User: The target is an AbrB/MazE/SpoVT family DNA-binding domain-containing protein.

Target sequence: MLKNRALVVPKSNKAQQIFAKYLNNKNEVIVEAIKGNRIFVSAPDYPDFWFWVDRLEGGDDDWQIQLLNGRL

Starting nanobody, numbered sequentially along its chain: QVQLVESGGGLVQAGGSLRLSCAASRRLTSDYIIAWFRQAPGKEREFVAKILLRGGIITYGDSVKGRFTISRDNAEYLVYLQMDSLKPEDTAVYYCAAANIDRVKYGTSSSFYWGQGTQVTVSS

The two are predicted to dock like this:
């Protein structure tokens, strides 16, 4: 079963460090769940590393996120 | 704080099956990720499977995909790992781990509560 994907862009110094270390400078993350305005994602190369991103107006302090409209 | 106890490990011949259980000290709400990891002697800990209890989203490690199945008890404190078509390479200590995704923004293996492990040995 294919999982939904999303693209993340780091917006903070902390997010840039995570982007380099846990995402290997790749924008694509796995969408694990959506709970209200929070999107829970995991790193493709580090499956036990996860975080959430707030997608509402005002957004997330660390990340911009876009859900991919690709195939499941 | 969650305490986890694994059970169901043992010795099994290649091609056989085992079911591991993970019992939690409190009810596992939908805000938990439950995961199985394993570690063979002299090797790094390897991700096996995880389930996000909200929505039942499941991920498997490539080495076990198609052979292992993670599941949960509907109302209760248990998560299972059904292991079929076992190979000698599956020999390891298997750990259950849990994290509440609402408590921290970023989680790693260090953010998990860990069980003490159960030994699985697959003989040829």
């Amino acid at each position: 079963m294919l999982k939904n994907r999303a693209l993340v862009v780091p917006k903070s110094n902390k997010a840039q460090q995570i982007f380099a270390k846990y995402l290997n400078n790749k924008n694509e993350v796995i969408v694990e769940a959506i709970k209200g305005n929070r999107i829970f994602v995991s790193a493709p190369d580090y499956p036990d590393f996860w975080f959430w991103v707030d997608r509402l107006e005002g957004g997330d302090d660390d990340w911009q996120i876009q859900l991919l409209n690709g195939r499941l | 704080q969650v305490q986890l106890v694994e059970s169901g490990g043992g010795l099994v011949q290649a091609g056989g099956s085992l079911r591991l259980s993970c019992a939690a000290s409190r009810r596992l709400t939908s805000d938990y990720i439950i995961a199985w990891f394993r570690q063979a002697p002299g090797k790094e800990r390897e991700f096996v499977a995880k389930i996000l209890l909200r929505g039942g989203i499941i991920t498997y490690g490539d080495s076990v995909k198609g052979r292992f199945t993670i599941s949960r008890d509907n109302a209760e404190y248990l998560v299972y790992l059904q292991m079929d078509s076992l190979k000698p390479e599956d020999t390891a200590v298997y750990y259950c781990a849990a994290a509440n995704i609402d408590r921290v923004k970023y989680g790693t293996s260090s953010s998990f509560y860990w069980g003490q492990g159960t030994q699985v040995t697959v003989s040829s």

Reply: All structures and binding effects here are computed predictions, not measurements.

User: Binder Ile57, in CDR2, rests against target Glu32 and Ala33. Does changing isoleucine 57 to leucine tend to improve or spoil binding?

Reply: It is predicted to do neither. Leu57 keeps the Glu32 contact and drops Ala33, suggesting that this small change in shape matters little. The starting design remains the incumbent.

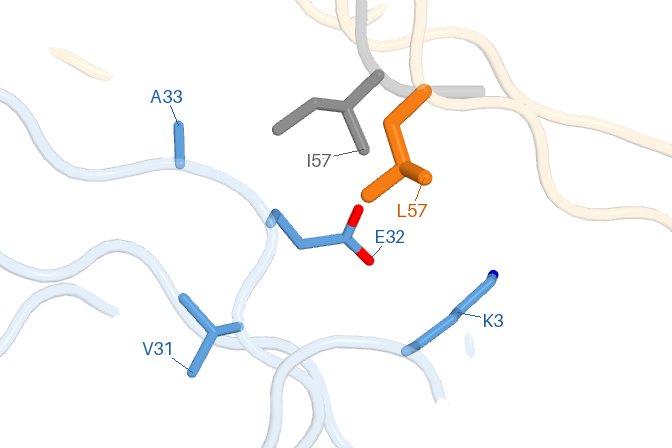
Isoleucine 57 to leucine near target Glu32 and Ala33, with the old side chain gray, the new one orange and target residues blue. Each close-up shows one of several predicted models, with close polar atoms joined by dashes; only those that persist from model to model count as bonds in the text.

User: How would isoleucine 57 to asparagine, with lysine 105 to glutamine, change engagement? In CDR3, Lys105 hydrogen-bonds to the backbone of target Trp52, touches Trp52 and Asp62, and forms a salt bridge with Asp60.

Reply: The pair strengthens predicted engagement and becomes the incumbent. Asn57 trades packing for a hydrogen bond to target Glu32, while Gln105 keeps the Trp52 interactions but loses the aspartates. A polar partner may suit Glu32, although neither substitution can be credited alone.

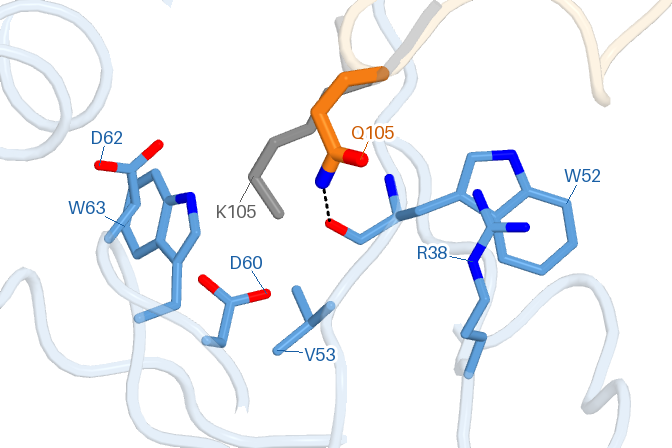
Lysine 105 to glutamine near target Trp52, Asp60 and Asp62.

User: Binder Leu52, in CDR2, lies against target Glu32 and Phe40. Can leucine 52 to phenylalanine be regarded as beneficial?

Reply: No, in this incumbent it is predicted to be detrimental. The ring keeps those partners and adds target Ala33, so the contacts do not explain the decline. Leu52 stays.

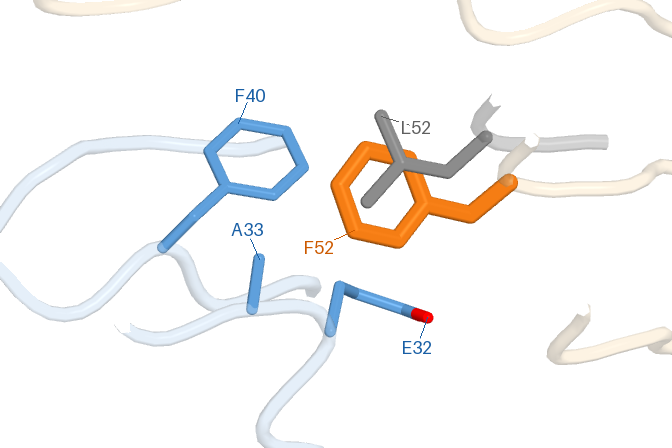
Leucine 52 to phenylalanine near target Glu32, Ala33 and Phe40.

User: In CDR3, Tyr106 nestles against target Lys14, Ile18 and Phe51 and hydrogen-bonds to Asp62 and Trp63. Binder Gly107 pairs its backbone with that of target Trp50. Would tyrosine 106 to valine with glycine 107 to tryptophan mature affinity?

Reply: No, predicted affinity erodes sharply, and no reliable binding pose emerges. Valine lacks tyrosine's reach and hydroxyl, and tryptophan may crowd the backbone pairing. Either could be responsible.

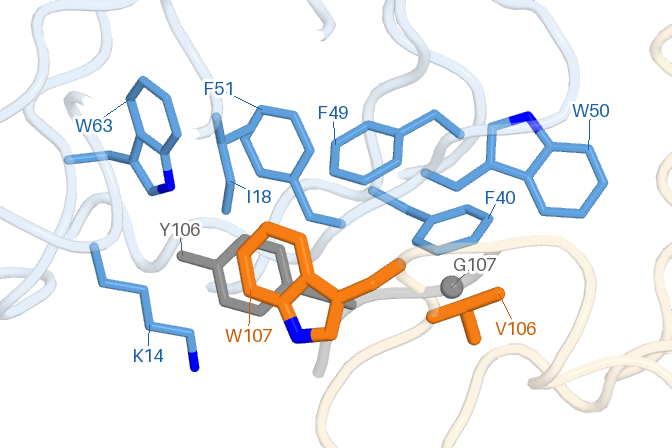
Tyrosine 106 to valine and glycine 107 to tryptophan near target Ile18, Trp50 and Trp63.

User: Another candidate combines tyrosine 106 to valine with glutamine 105 to tyrosine, replacing a residue that holds target Trp52. In which direction does binding move?

Reply: Steeply downward in the prediction, with the binder's placement uncertain. Valine 106 is shared with the previous candidate, which points to the loss of Tyr106 without isolating it.

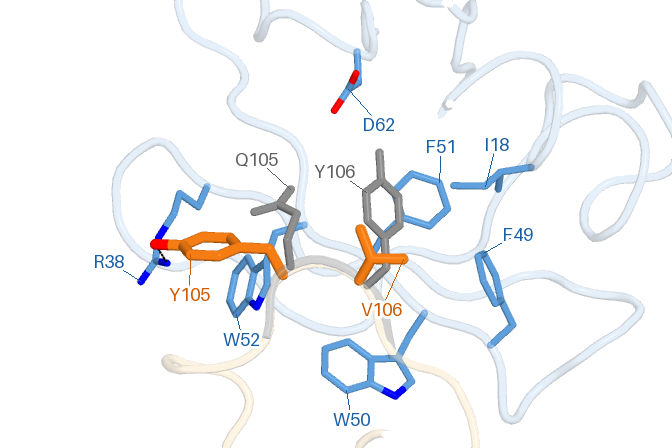
Tyrosine 106 to valine and glutamine 105 to tyrosine near target Phe51, Trp52 and Asp62.

User: Binder Asp31, in CDR1, forms a salt bridge with target Lys35, and Leu52 touches target Glu32 and Phe40. Does aspartate 31 to asparagine with leucine 52 to glutamine improve or spoil binding?

Reply: It is expected to spoil it badly, leaving no dependable complex to inspect. Neutralizing a charged partner while placing a polar group beside Phe40 plausibly costs both attraction and hydrophobic packing.

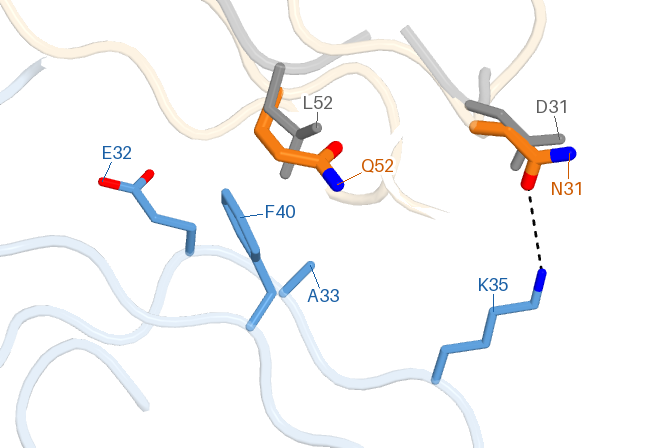
Leucine 52 to glutamine and aspartate 31 to asparagine near target Lys35 and Phe40.

User: In CDR3, Ile101 sits against target Phe40, Trp50 and Trp52, and its backbone hydrogen-bonds to Trp52. Binder Ser111 only grazes Trp50. How would isoleucine 101 to leucine with serine 111 to valine change engagement?

Reply: It greatly weakens modelled engagement, and the binder finds no convincing position. The aromatic patch may need isoleucine's particular branching, or position 111 may not tolerate valine.

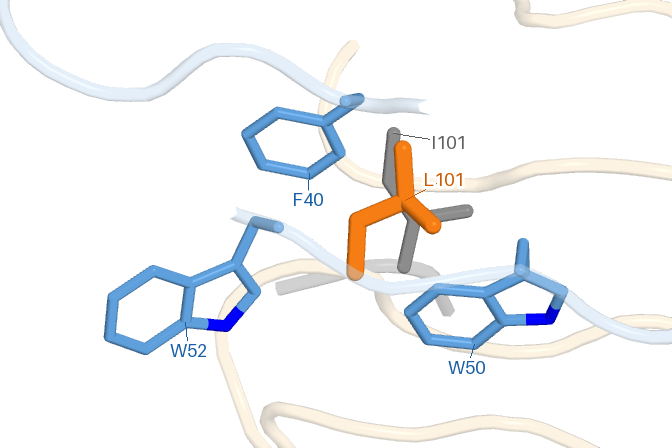
Isoleucine 101 to leucine near target Phe40, Trp50 and Trp52.

User: Binder Asn57 hydrogen-bonds to target Glu32. Can asparagine 57 to methionine be regarded as beneficial?

Reply: No, it is predicted to be inconsequential, so Asn57 stays. Methionine lies along target Lys3 and Glu32, and that packing may make up for the missing hydrogen bond.

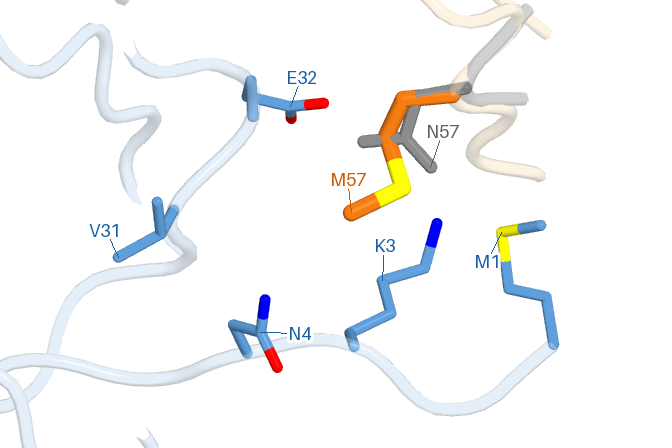
Asparagine 57 to methionine near target Lys3 and Glu32.

User: Binder Tyr32, in CDR1, has no persistent target contact. Would tyrosine 32 to aspartate, with asparagine 57 to arginine beside target Glu32, be affinity-maturing?

Reply: No, computed affinity erodes. Arg57 forms a salt bridge with target Glu32, touches Asn4 and bonds to the Val31 backbone. However, binder Thr59 loses target Lys3, and CDR3 loses some packing against target Trp50 and Trp52. Arginine may shift the binder, or the new aspartate may disturb CDR1.

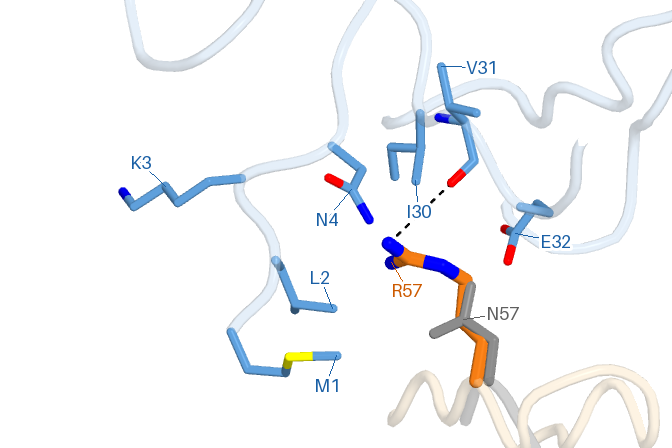
Asparagine 57 to arginine near target Asn4, Val31 and Glu32.

User: Binder Thr108, in CDR3, leans on target Phe49. For threonine 108 to leucine, which way does binding move?

Reply: Downward: predicted binding deteriorates. Leu108 keeps Phe49 and also reaches target Tyr22, so the contacts offer no clear cause. The incumbent stands.

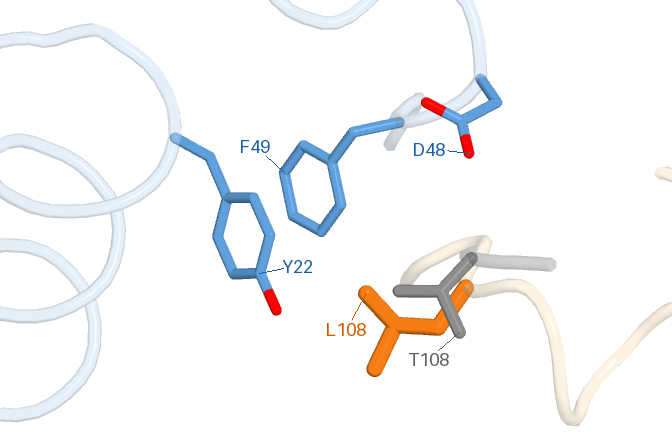
Threonine 108 to leucine near target Tyr22 and Phe49.

User: Binder Gln105 holds target Trp52, while Phe112, also in CDR3, just brushes target Trp50. Does glutamine 105 to lysine with phenylalanine 112 to tyrosine tend to improve or spoil binding?

Reply: It improves predicted binding, and this candidate becomes the incumbent. Lys105 keeps the bonds to the Trp52 backbone and regains the salt bridge with target Asp60 and contact with Asp62. Tyr112 hydrogen-bonds to Trp50. Either polar gain could help, but their shares cannot be separated.

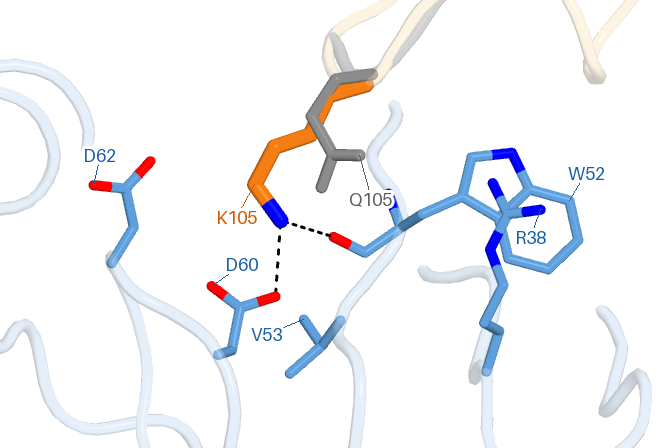
Glutamine 105 to lysine near target Trp52, Asp60 and Asp62.

User: Binder Asn57 now bonds to the side chain and backbone of target Glu32, and Ser111 skims target Trp50. How would asparagine 57 to valine with serine 111 to aspartate change engagement?

Reply: It weakens predicted engagement severely. Val57 touches Glu32 without hydrogen bonding, and Asp111 has no lasting target contact. Valine may be too short to compensate through packing as methionine seems to, or the added charge may unsettle CDR3.

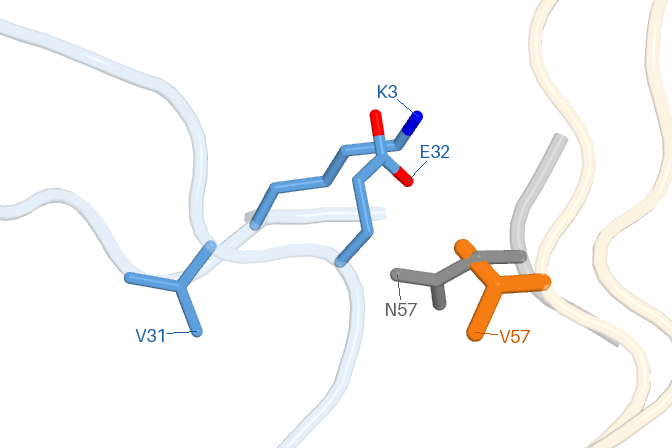
Asparagine 57 to valine near target Val31 and Glu32.

User: Binder Leu52 contacts target Glu32 and Phe40, and Thr108 contacts target Phe49. Can leucine 52 to lysine with threonine 108 to aspartate be regarded as beneficial?

Reply: No, it is predicted to be highly detrimental, with no trustworthy bound arrangement. Both substitutions put charges beside aromatic surfaces, where shedding water is probably costly.

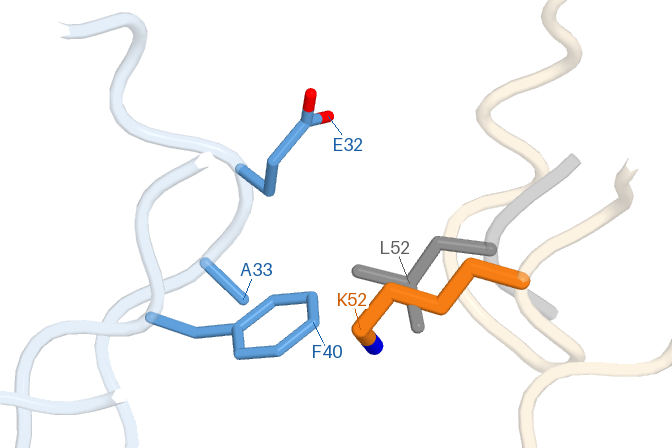
Leucine 52 to lysine near target Glu32 and Phe40.

User: Would serine 111 to glycine, at that glancing contact with target Trp50, be considered affinity-maturing?

Reply: No, it erodes modelled affinity. Gly111 makes no stable target contact, and binder Thr59 slips off target Pro47. Since serine offers so little directly, it may support a loop shape that flexible glycine loosens.

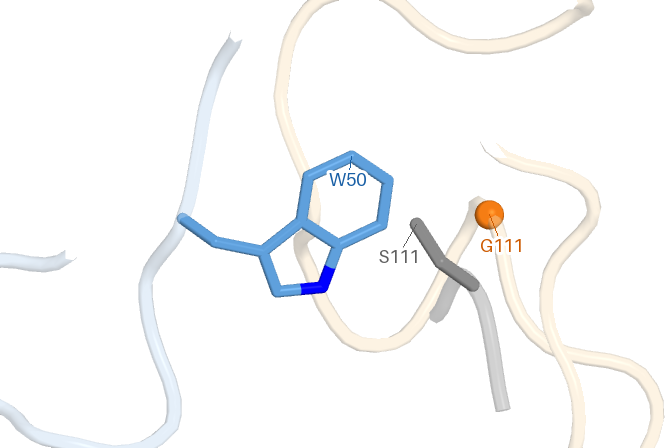
Serine 111 to glycine near target Trp50.

User: In CDR2, Lys50 forms a salt bridge with target Glu32 and bonds to the Pro47 backbone. Binder Thr59 bonds to target Lys3 and touches Pro47. For lysine 50 to isoleucine with threonine 59 to aspartate, what is the direction of any change?

Reply: Downward, as predicted binding declines. Ile50 hardly reaches the target, and Asp59 keeps Pro47 but not the Lys3 bond. Losing those polar links is the likely cost.

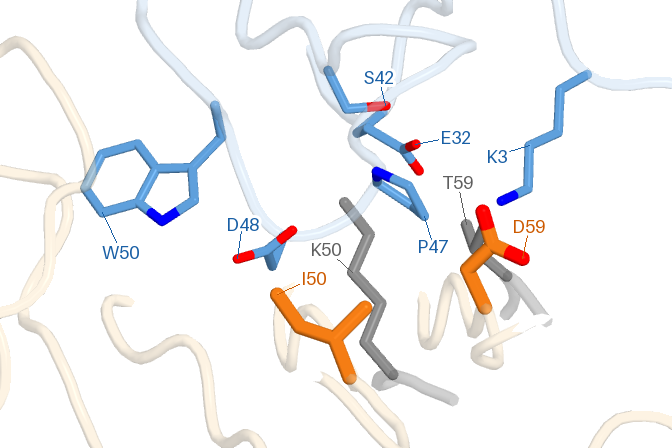
Lysine 50 to isoleucine and threonine 59 to aspartate near target Lys3, Glu32 and Pro47.

User: Binder Lys105 engages target Trp52, Asp60 and Asp62. Does lysine 105 to threonine improve or spoil binding?

Reply: It is expected to spoil it. Thr105 retains only the backbone pairing with Trp52. It seems too short to reach the aspartates, or to make the side-chain bond to the Trp52 backbone that lysine and glutamine both supply.

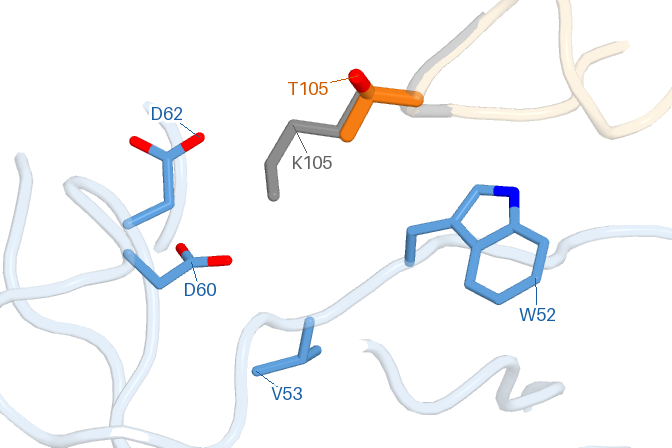
Lysine 105 to threonine near target Trp52, Asp60 and Asp62.

User: Binder Ile58, in CDR2, bonds through its backbone to target Lys3, and Thr108 rests on target Phe49. How would isoleucine 58 to aspartate with threonine 108 to tyrosine change engagement?

Reply: It leaves predicted engagement about unchanged, and the incumbent stays. Asp58 keeps the bond, presumably because it needs no particular side chain. Tyr108 touches Phe49 and adds target Tyr22 without evident benefit, though the substitutions could offset each other.

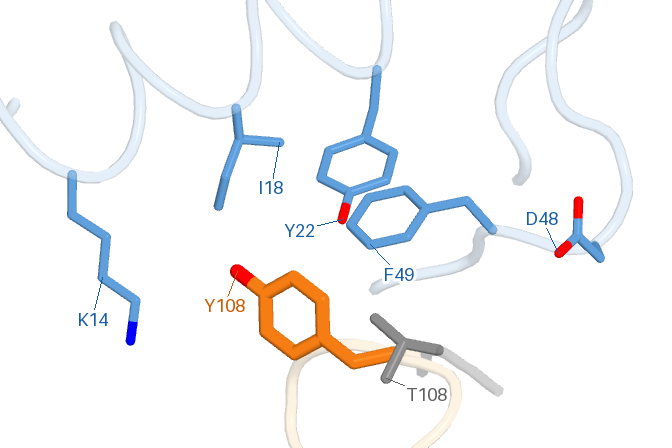
Threonine 108 to tyrosine near target Tyr22 and Phe49.

User: Binder Leu52 meets target Glu32 and Phe40, and Tyr112 bonds to target Trp50. Can leucine 52 to arginine with tyrosine 112 to aspartate be regarded as beneficial?

Reply: No, computed binding is far poorer, and the pose is unresolved. As with the candidate carrying lysine 52, new charges near the target's aromatic residues are a plausible cause.

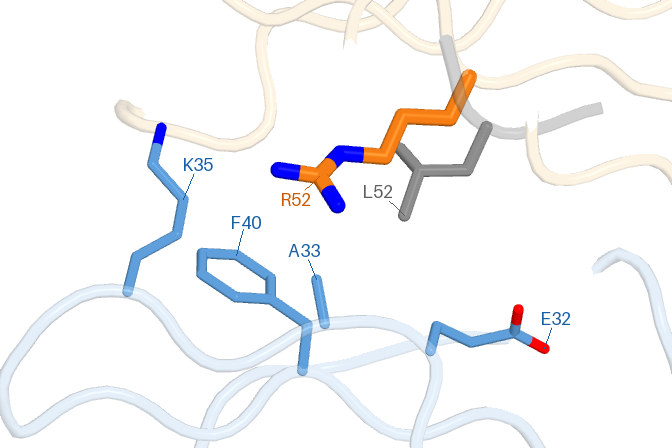
Leucine 52 to arginine near target Glu32, Lys35 and Phe40.

User: With Lys105 and Tyr112 in the incumbent, Leu52 still touches target Glu32 and Phe40. Would leucine 52 to phenylalanine be affinity-maturing here?

Reply: Yes, predicted affinity rises greatly, making this the incumbent. Phe52 now lies against target Glu32 and Trp50, whereas in the earlier candidate it meets Glu32, Ala33 and Phe40. Binder Arg54 also gains contact with target Ala33 and Lys35. The two backgrounds differ only at positions 105 and 112, so one or both may let the ring settle favorably against Trp50.

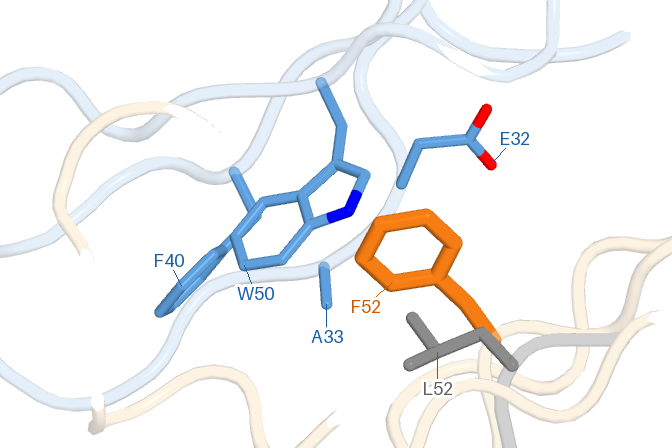
Leucine 52 to phenylalanine near target Glu32, Phe40 and Trp50.

User: Which design is best overall, and what does this target want from a binder?

Reply: The best predicted design is: QVQLVESGGGLVQAGGSLRLSCAASRRLTSDYIIAWFRQAPGKEREFVAKIFLRGGNITYGDSVKGRFTISRDNAEYLVYLQMDSLKPEDTAVYYCAAANIDRVKYGTSSSYYWGQGTQVTVSS

It carries leucine 52 to phenylalanine, isoleucine 57 to asparagine and phenylalanine 112 to tyrosine, with position 105 back at its original lysine. Its predicted binding is far better than the starting design's, and its interface is modelled with confidence.

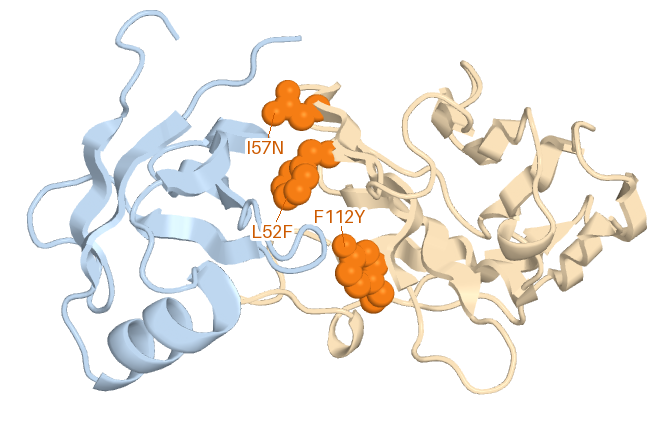
The final complex, with the target pale blue, the binder pale orange and side chains that differ from the start as orange spheres.

The predictions favor a CDR3 that pairs its backbone with the target strand at Trp50 and Trp52, through binder Gly107 and Lys105. Position 105 suits a long polar side chain, and Tyr106 supplies both aromatic packing and hydrogen bonds. Hydrophobic Ile101 covers target Phe40 and Trp50. Around this core, binder Asp31 pairs with target Lys35, binder Asp102 with target Lys35 and Arg38, and binder Lys50 with target Glu32. Support for most of these comes from modelled contacts and paired substitutions.

Binder position 52 favors a hydrophobic residue, with phenylalanine preferred when Lys105 and Tyr112 are present. The Tyr112 hydrogen bond is not among the final contacts, so its role may be indirect. Position 57 accepts asparagine or methionine, and position 111 prefers serine to glycine.

The predictions argue against shortening binder residues 105 or 106, stripping the polar links at 50 and 59, and adding charges beside the aromatic patch. Extra bulk at 108 brings more contact but no predicted gain.